# Designing a minibinder against YgiN

Our target is the quinol monooxygenase YgiN from Bacillales, possibly just one domain of the full protein.

Target sequence: MSKYSLLGKFTVQEGKRDTLTDILLKAAESMMNLDECQIYLVNISEVELNTVYVYEVWRDEEAHQASLTLEATQTLIKRAKPIITGMERICTLKTVGGKGV

The site has two parts: a helical region, including Leu68, Ile77, Lys78 and Lys81, and neighbouring strands that carry Phe10 and the stretch from Thr85 to Arg89.

We start from this 81-residue minibinder: NKMKRIKLTKEERKKVQEMLDFAEEVLENGEADDEESADQLFRIAFWLYANFGIPVFGSEDEDDEEAVEKLIELLKELLEQ

Folding the sequences together gives this model.
């Protein structure tokens, strides 16, 4: 069964990347027991100093949409709001298989 | 415009209408700079980003009222699909 995957890009105020990374990693910890979320990776770049990329793999699109109502997601949103300068979906993907899924 | 390719389910349409009603009330009451209202408006923007990939960018030159007006326009465009 193919999976619903997405790559998001967040930009932050100068000097706030570590703060956003910590917020996102706490959200990832809250998802460790959520079977619907199979991968949640927080990624940084050595050249884009004010960005964080999040790669997610979900059982299906409905599972991802439902996650937006989770307390962990709402806490992430509240904490991230003061420092976020942009949010962009780089791509949405149908994961057809591979190692780690 | 990316909005033209989005088709809402019946449930999504109801939720978008509720979000639009809230955003319009905030603007009408002059509450765009209220902390609770701003938090809820950001949650709406995040939901649009997360569900539909609609980009949300903060502008340092954009005041709170202008941000709410742009959000209202996006929500109205979704309902017109």
């Amino acid at each position: 069964m193919s999976k619903y995957s997405l790559l998001g890009k967040f930009t932050v105020q100068e000097g706030k990347r570590d703060t956003l990374t910590d917020i996102l990693l706490k959200a990832a910890e809250s998802m460790m027991n959520l079977d619907e979320c199979q991968i949640y990776l927080v990624n940084i770049s050595e050249v884009e100093l004010n960005t964080v990329y999040v790669y997610e793999v979900w059982r299906d699109e409905e599972a991802h949409q439902a996650s937006l109502t989770l307390e962990a997601t709402q806490t992430l949103i509240k904490r991230a709001k003061p420092i976020i300068t942009g949010m962009e979906r780089i791509c949405t993907l149908k994961t057809v298989g591979g190692k780690g899924v | 415009n990316k909005m033209k390719r989005i088709k809402l389910t019946k449930e999504e349409r109801k939720k978008v209408q509720e979000m639009l009603d809230f955003a319009e009330e905030v603007l009408e009451n002059g509450e765009a700079d209220d902390e609770e209202s701003a938090d809820q408006l950001f949650r709406i923007a995040f939901w649009l980003y997360a569900n539909f990939g609609i980009p949300v960018f903060g502008s340092e030159d954009e005041d709170d009222e202008e941000a709410v007006e742009k959000l209202i326009e996006l929500l109205k465009e979704l309902l017109e699909q």

The binder lays its second helix across the site and pairs a short strand with the target's. Every structure here is a model, and every effect on binding is computed from those models rather than measured. Each mutant is built on, and compared with, the best design so far, which we call the baseline. The changes are always in the binder.

## 1. Position 46

We begin with phenylalanine 46 to valine. In the binder's second helix, this ring rests against the target's Ile77 and Met87.

The change is predicted to make the design bind worse, so we keep the starting baseline. The model cannot place this mutant with confidence, which leaves no new contacts to read. Plausibly, valine is too short to reach the same greasy surface.

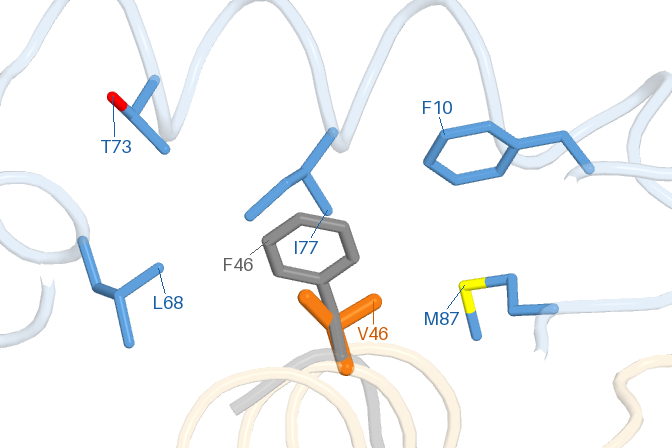
Phenylalanine 46 to valine near the target's Phe10, Ile77 and Met87, with the old side chain gray, the new one orange and target residues blue. Each close-up shows one of several predicted models, with close polar atoms joined by dashes; the text counts only contacts that most of the models share.

## 2. Positions 55 and 56

Next come proline 55 to threonine and valine 56 to isoleucine. Pro55, in a loop, only grazes the target's Met87, while Val56, in the strand, bonds to it backbone to backbone.

Predicted binding is far stronger, and this mutant becomes the baseline. Thr55 lies against the target's Glu88, and Ile56 keeps the backbone bond while adding side-chain contact with Met87. A better-covered strand edge probably helps, though we cannot divide the credit.

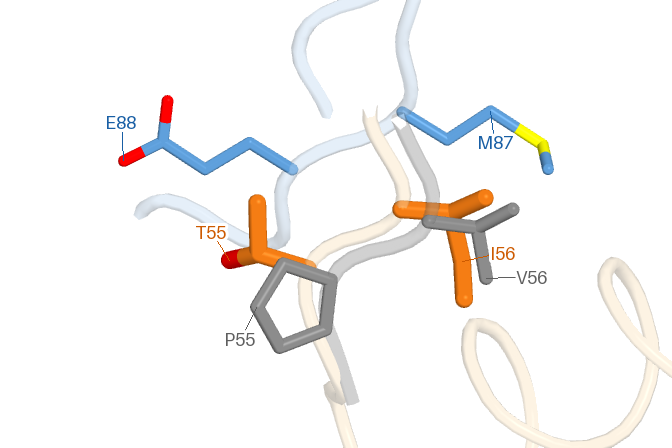
Proline 55 to threonine and valine 56 to isoleucine, beside the target's Met87 and Glu88.

## 3. Position 38

Now take alanine 38 to serine, in the second helix, where the alanine scarcely reaches the target's Lys81.

The computed outcome is an improvement, and we carry Ser38 forward. It hydrogen-bonds to Lys81, and elsewhere the binder's Phe46 gains contact with the target's Phe10. A hydroxyl likely suits this spot because it gives the lysine a polar partner with little added bulk.

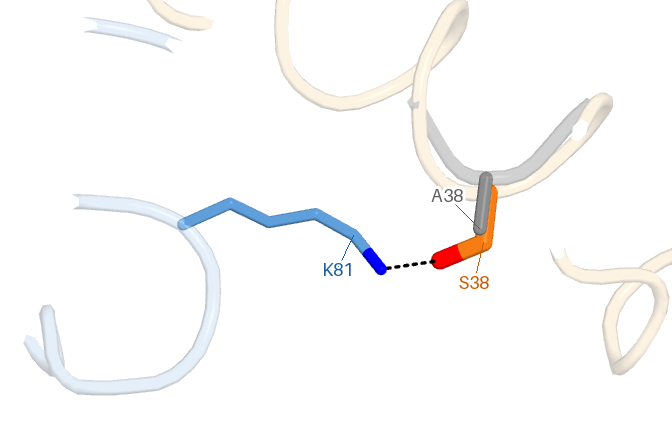
Alanine 38 to serine, next to the target's Lys81.

## 4. Positions 12 and 53

Here we have glutamate 12 to arginine, in the first helix, and glycine 53 to lysine, in a loop. The old residues just brush the target's Gln65 and Arg89, respectively.

Together they are expected to weaken binding, and the baseline stands. Arg12 forms a salt bridge with the target's Glu61, while Lys53 stays marginal. The binder's Tyr49 gains contact with the target's Gly8, but its Asp39 and Phe57 lose their packing against Lys81 and Gly86. Those losses may outweigh the new bridge, or lysine may sit poorly near the positive Arg89.

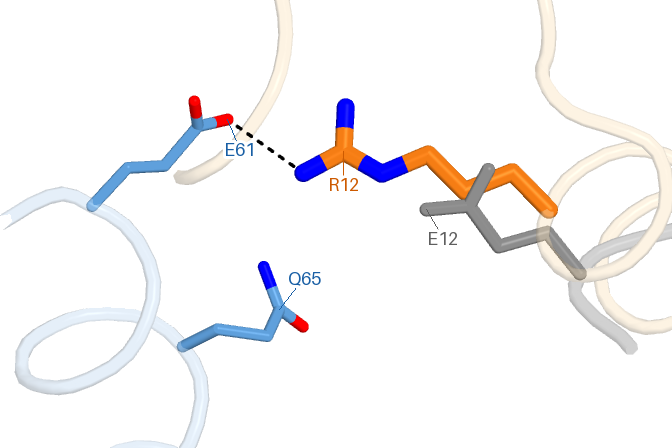
Glutamate 12 to arginine, with the target's Glu61 and Gln65.

## 5. Positions 46 and 58

This mutant combines phenylalanine 46 to tryptophan with glycine 58 to isoleucine. Phe46 touches the target's Phe10, Ile77 and Met87, and Gly58, in the strand, makes a backbone hydrogen bond with the target's Thr85.

Its modelled binding is far stronger, and we adopt both changes. Trp46 keeps the old partners and reaches the target's Leu76. Ile58 retains the backbone bond and settles against Ile84 and Thr85, although the binder's Phe57 eases off Gly86. Both changes probably bury more hydrophobic surface. That fits the loss with valine at 46, but neither is tested alone.

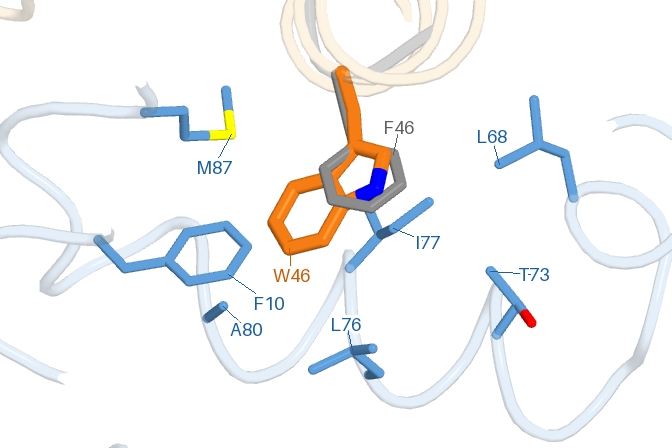
Phenylalanine 46 to tryptophan, among the target's Phe10, Leu76, Ile77 and Met87.

## 6. Positions 38 and 39

We turn to serine 38 to tryptophan and aspartate 39 to tyrosine. Ser38 hydrogen-bonds to the target's Lys81, and its helix neighbour Asp39 forms salt bridges with Lys78 and Lys81.

The predicted result is a large loss, so neither is kept. Trp38 leans on Lys81 and Tyr39 on Lys78, but the hydrogen bond and salt bridges are gone. Aromatic contact seems a poor substitute for polar and charged partners here.

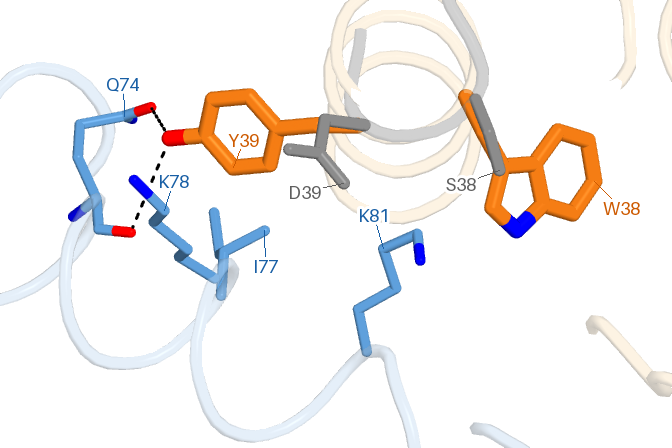
Serine 38 to tryptophan and aspartate 39 to tyrosine, facing the target's Lys78 and Lys81.

## 7. Position 28

Consider glutamate 28 to alanine, at a first-helix position with no lasting contact with the target.

The design is predicted to bind about as before, and we leave the baseline alone. Alanine makes no lasting contact either, so there is presumably little to gain or lose.

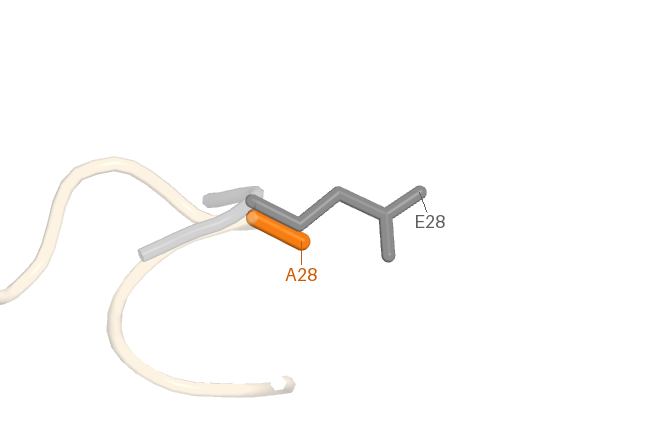
Glutamate 28 to alanine, with no target residue close enough to draw.

## 8. Position 57

Next is phenylalanine 57 to serine. This strand residue now only skims the target's Thr85 and Gly86.

Computed binding is on par with the baseline, which stays. Serine skims the same residues, suggesting that the ring contributes little, even in the middle of the paired strand.

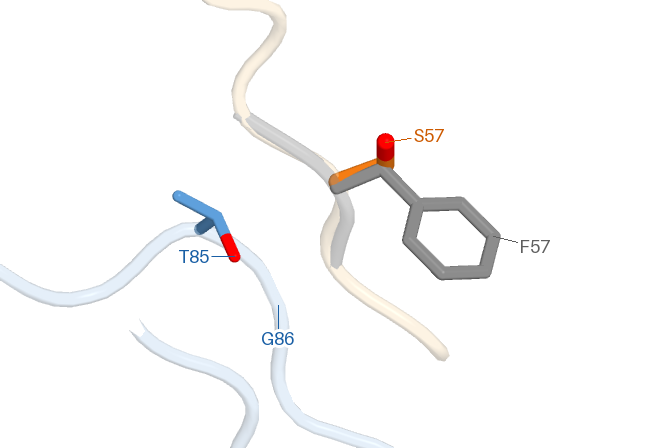
Phenylalanine 57 to serine, alongside the target's Thr85 and Gly86.

## 9. Positions 57 and 60

Now phenylalanine 57 to serine comes with glutamate 60 to proline. Phe57 lightly touches the target's Thr85 and Gly86, and Glu60, in the following loop, grazes the target's Gln13.

The expected outcome is essentially no change, and neither is carried forward. Ser57 behaves as before, and Pro60 has no stable contact. The touch on Gln13 appears dispensable.

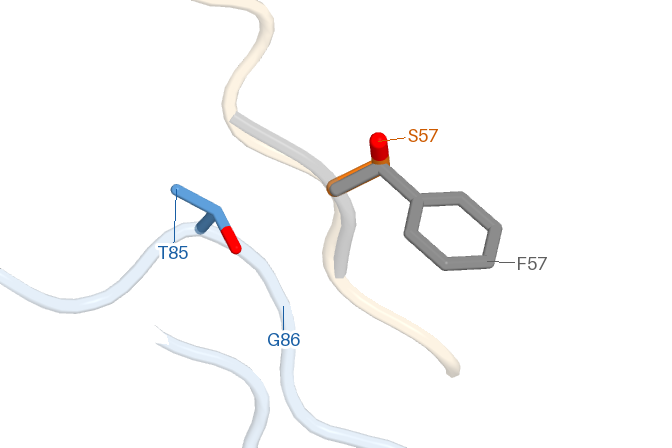
Phenylalanine 57 to serine in this double mutant, near the target's Thr85 and Gly86.

## 10. Positions 12 and 67

Take glutamate 12 to glutamine and alanine 67 to leucine. Glu12 brushes the target's Gln65, while Ala67, in the third helix, has no regular partner on the target.

These leave predicted binding about the same, so the baseline holds. Gln12 still brushes Gln65, and Leu67 finds no partner. Added hydrophobic bulk probably helps only where it meets the target.

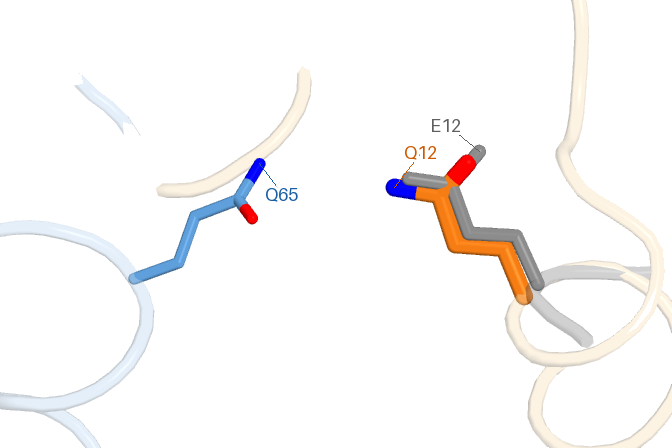
Glutamate 12 to glutamine, near the target's Gln65.

## 11. Positions 25 and 51

Here the changes are glutamate 25 to arginine and asparagine 51 to alanine. Glu25, in the first helix, does not engage the target. Asn51, in the second, hydrogen-bonded to the target's Gln65 at the start but now only grazes it and Leu68.

Modelled binding is comparable to the baseline's, and we keep neither change. Arg25 remains uninvolved and Ala51 makes the same faint contacts, so both positions look peripheral.

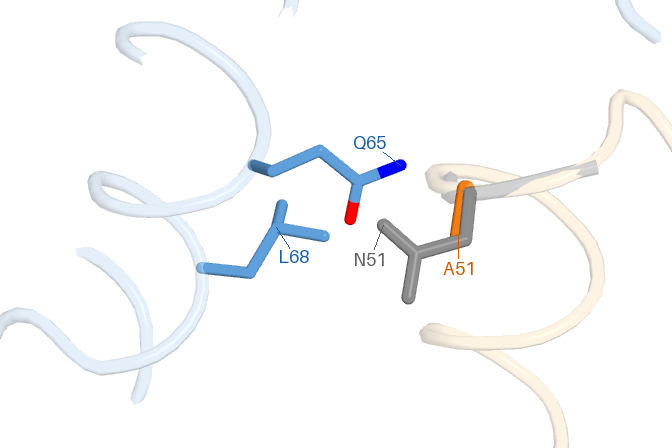
Asparagine 51 to alanine, beside the target's Gln65 and Leu68.

## 12. Positions 42 and 50

We move to phenylalanine 42 to methionine and alanine 50 to serine, both in the second helix. Phe42 nestles against the target's Ile77, Lys81, Ile84 and Met87. Ala50 touches the target's Leu68 and bonds to Arg89 through its backbone.

The computed effect is negligible, and the baseline stays. Met42 lets go of Met87 but keeps the rest, Ser50 preserves alanine's contacts, and the binder's Trp46 picks up the target's Ala80. The pair is likely tolerated because 42 stays hydrophobic and 50 stays small.

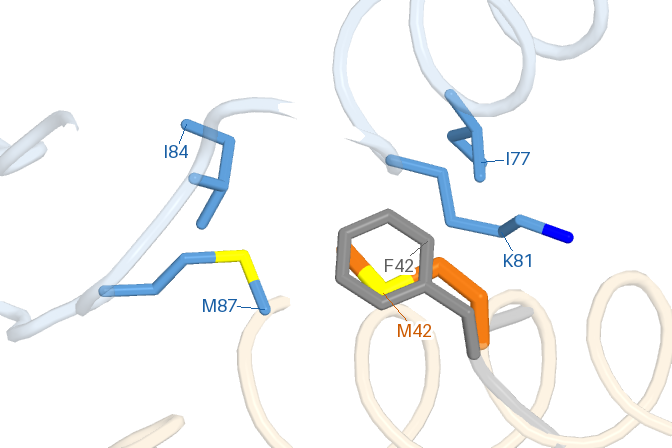
Phenylalanine 42 to methionine, among the target's Ile77, Lys81, Ile84 and Met87.

## 13. Positions 49 and 57

Next are tyrosine 49 to isoleucine and phenylalanine 57 to tryptophan. From the second helix, Tyr49 covers the target's Phe10, Met87, Glu88 and Arg89, with a backbone hydrogen bond to Arg89. Phe57 skims the target's Thr85 and Gly86.

This mutant is predicted to bind far worse, and we set it aside. Ile49 loses Phe10 and the backbone bond, and the binder's Ile56 loses its packing against Met87. Trp57 does gain contact with the target's Thr11 and Gly86. The missing tyrosine is the likelier cause, though tryptophan could also disturb the strand.

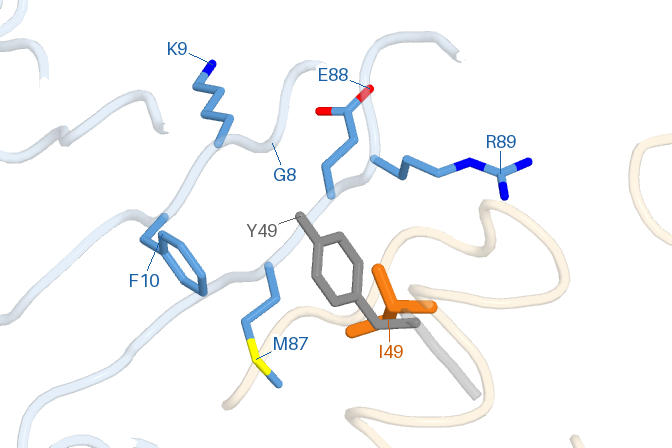
Tyrosine 49 to isoleucine, with the target's Phe10, Met87, Glu88 and Arg89.

## 14. Positions 38 and 39

Now we try serine 38 to isoleucine and aspartate 39 to alanine. Recall that Ser38 hydrogen-bonds to the target's Lys81, and Asp39 pairs with the charges of Lys78 and Lys81.

Expected binding is far weaker, so the baseline remains. Ile38 rests against Lys81, and Ala39 hardly reaches it. As in mutant 6, the lysines lose their polar partners, which suggests that bulk alone was not the problem there.

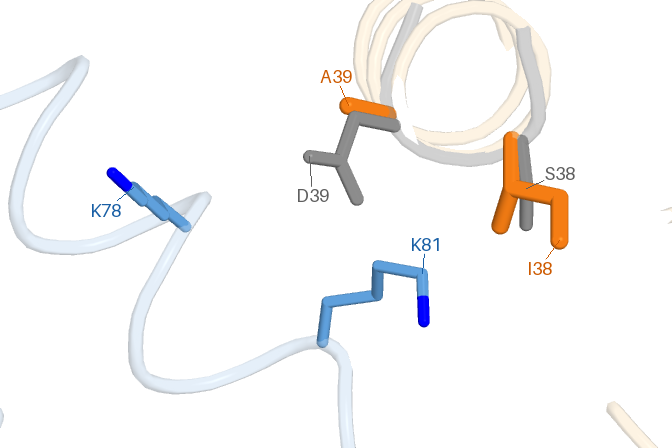
Serine 38 to isoleucine and aspartate 39 to alanine, opposite the target's Lys78 and Lys81.

## 15. Positions 38 and 55

This one pairs serine 38 to glutamine with threonine 55 to lysine. Ser38 has its hydrogen bond to the target's Lys81, and Thr55 lies against the target's Glu88.

The predicted outcome is a loss, and both changes are dropped. Lys55 keeps the contact with Glu88 and adds a salt bridge, but Gln38 only brushes Lys81. Perhaps glutamine is too long to place its polar group well, and an exposed salt bridge cannot compensate.

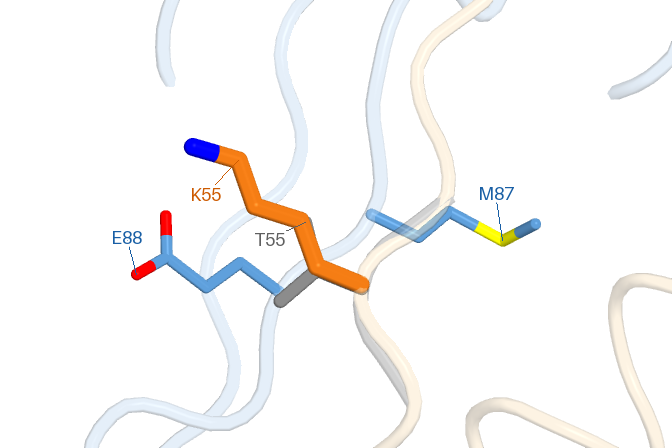
Threonine 55 to lysine, next to the target's Met87 and Glu88.

## 16. Position 57

Consider phenylalanine 57 to proline, where the ring makes only glancing contact with the target's Thr85 and Gly86.

The change is predicted to make binding far worse, and the baseline stands. Pro57 grazes only Thr85, a difference too small to explain the drop. Since serine is tolerated here, the backbone is the suspect: proline's constrained geometry and missing amide hydrogen may distort the strand.

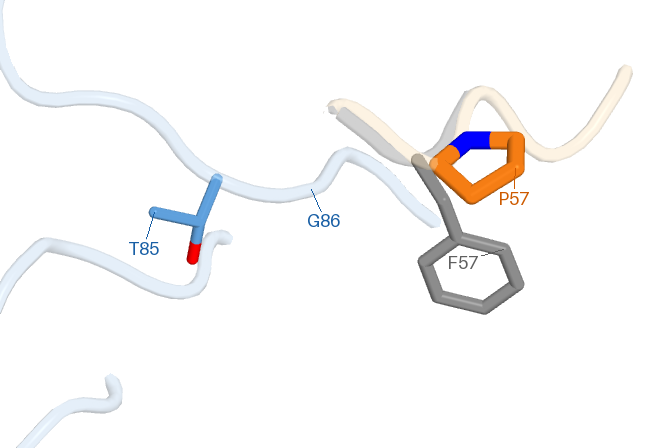
Phenylalanine 57 to proline, alongside the target's Thr85 and Gly86.

## 17. Positions 50 and 57

Here alanine 50 to threonine joins phenylalanine 57 to proline. Ala50 touches the target's Leu68 and makes a backbone bond to Arg89, while Phe57 skims the target's Thr85 and Gly86.

Computed binding is far weaker than the baseline's, and we keep neither. Thr50 touches the target's His64 and Leu68 but loses the bond to Arg89, and Pro57 again grazes only Thr85. Proline alone gives a large loss, so we cannot tell what threonine costs.

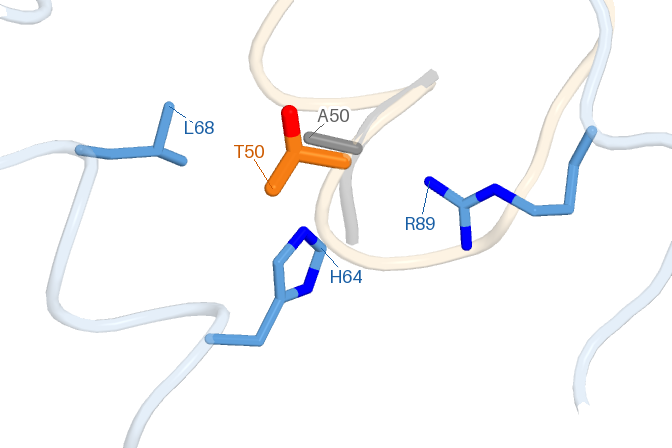
Alanine 50 to threonine, near the target's His64, Leu68 and Arg89.

## 18. Positions 42 and 45

Now take phenylalanine 42 to aspartate and alanine 45 to isoleucine, both in the second helix. Phe42 sits against the target's Ile77, Lys81, Ile84 and Met87, and Ala45 just reaches Met87.

The modelled outcome is a large loss, and the baseline is unchanged. Asp42 forms a salt bridge with Lys81 but gives up the hydrophobic partners, and the binder's Asp39 loses its own bridge to that lysine. Ile45 still only grazes Met87. The pair probably sacrifices hydrophobic packing merely to move a salt bridge.

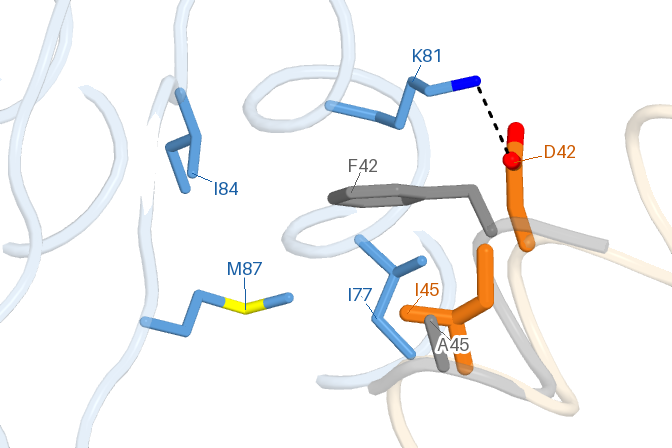
Phenylalanine 42 to aspartate and alanine 45 to isoleucine, with the target's Ile77, Lys81, Ile84 and Met87.

## What this target wants

The best design is mutant 5, which carries Ser38, Trp46, Thr55, Ile56 and Ile58. Its interface is modelled with confidence, and it is predicted to bind far better than the starting design.

Final sequence: NKMKRIKLTKEERKKVQEMLDFAEEVLENGEADDEESSDQLFRIAWWLYANFGITIFISEDEDDEEAVEKLIELLKELLEQ

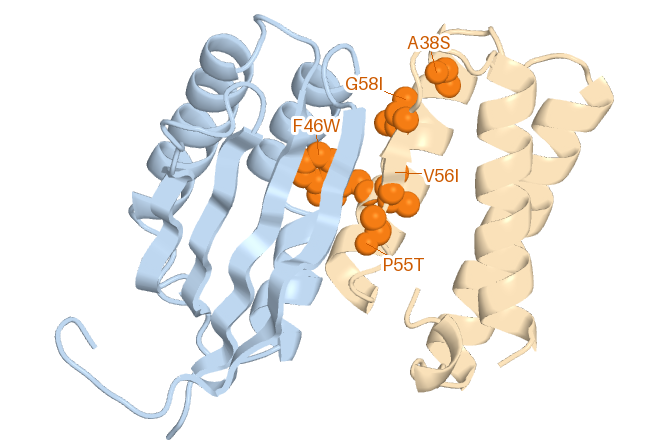
The whole final complex, with the target pale blue, the binder pale orange and the side chains that differ from the start as orange spheres.

The predictions favor large hydrophobic side chains over the target's Phe10, Ile77 and Met87: tryptophan at binder position 46, phenylalanine or methionine at 42, and tyrosine at 49. A small residue at 50 fits beside the target's Leu68. The binder's Trp47 also touches Leu68, and its Arg43 hydrogen-bonds to Gln74, but neither was varied.

For the target's Lys78 and Lys81, they favor short polar partners, serine at 38 and aspartate at 39. Along the target's strand, they favor threonine at 55 and isoleucines at 56 and 58, which add side-chain packing to the backbone pairing.

They argue against proline at 57 and a much smaller residue at 46. From the paired changes, they also caution against charge at 42, losing the ring at 49, and leaving the lysines without polar partners. No mutant that gains a new salt bridge comes out ahead, so the predictions favor protecting the hydrophobic centre, the lysine contacts and the strand pairing first.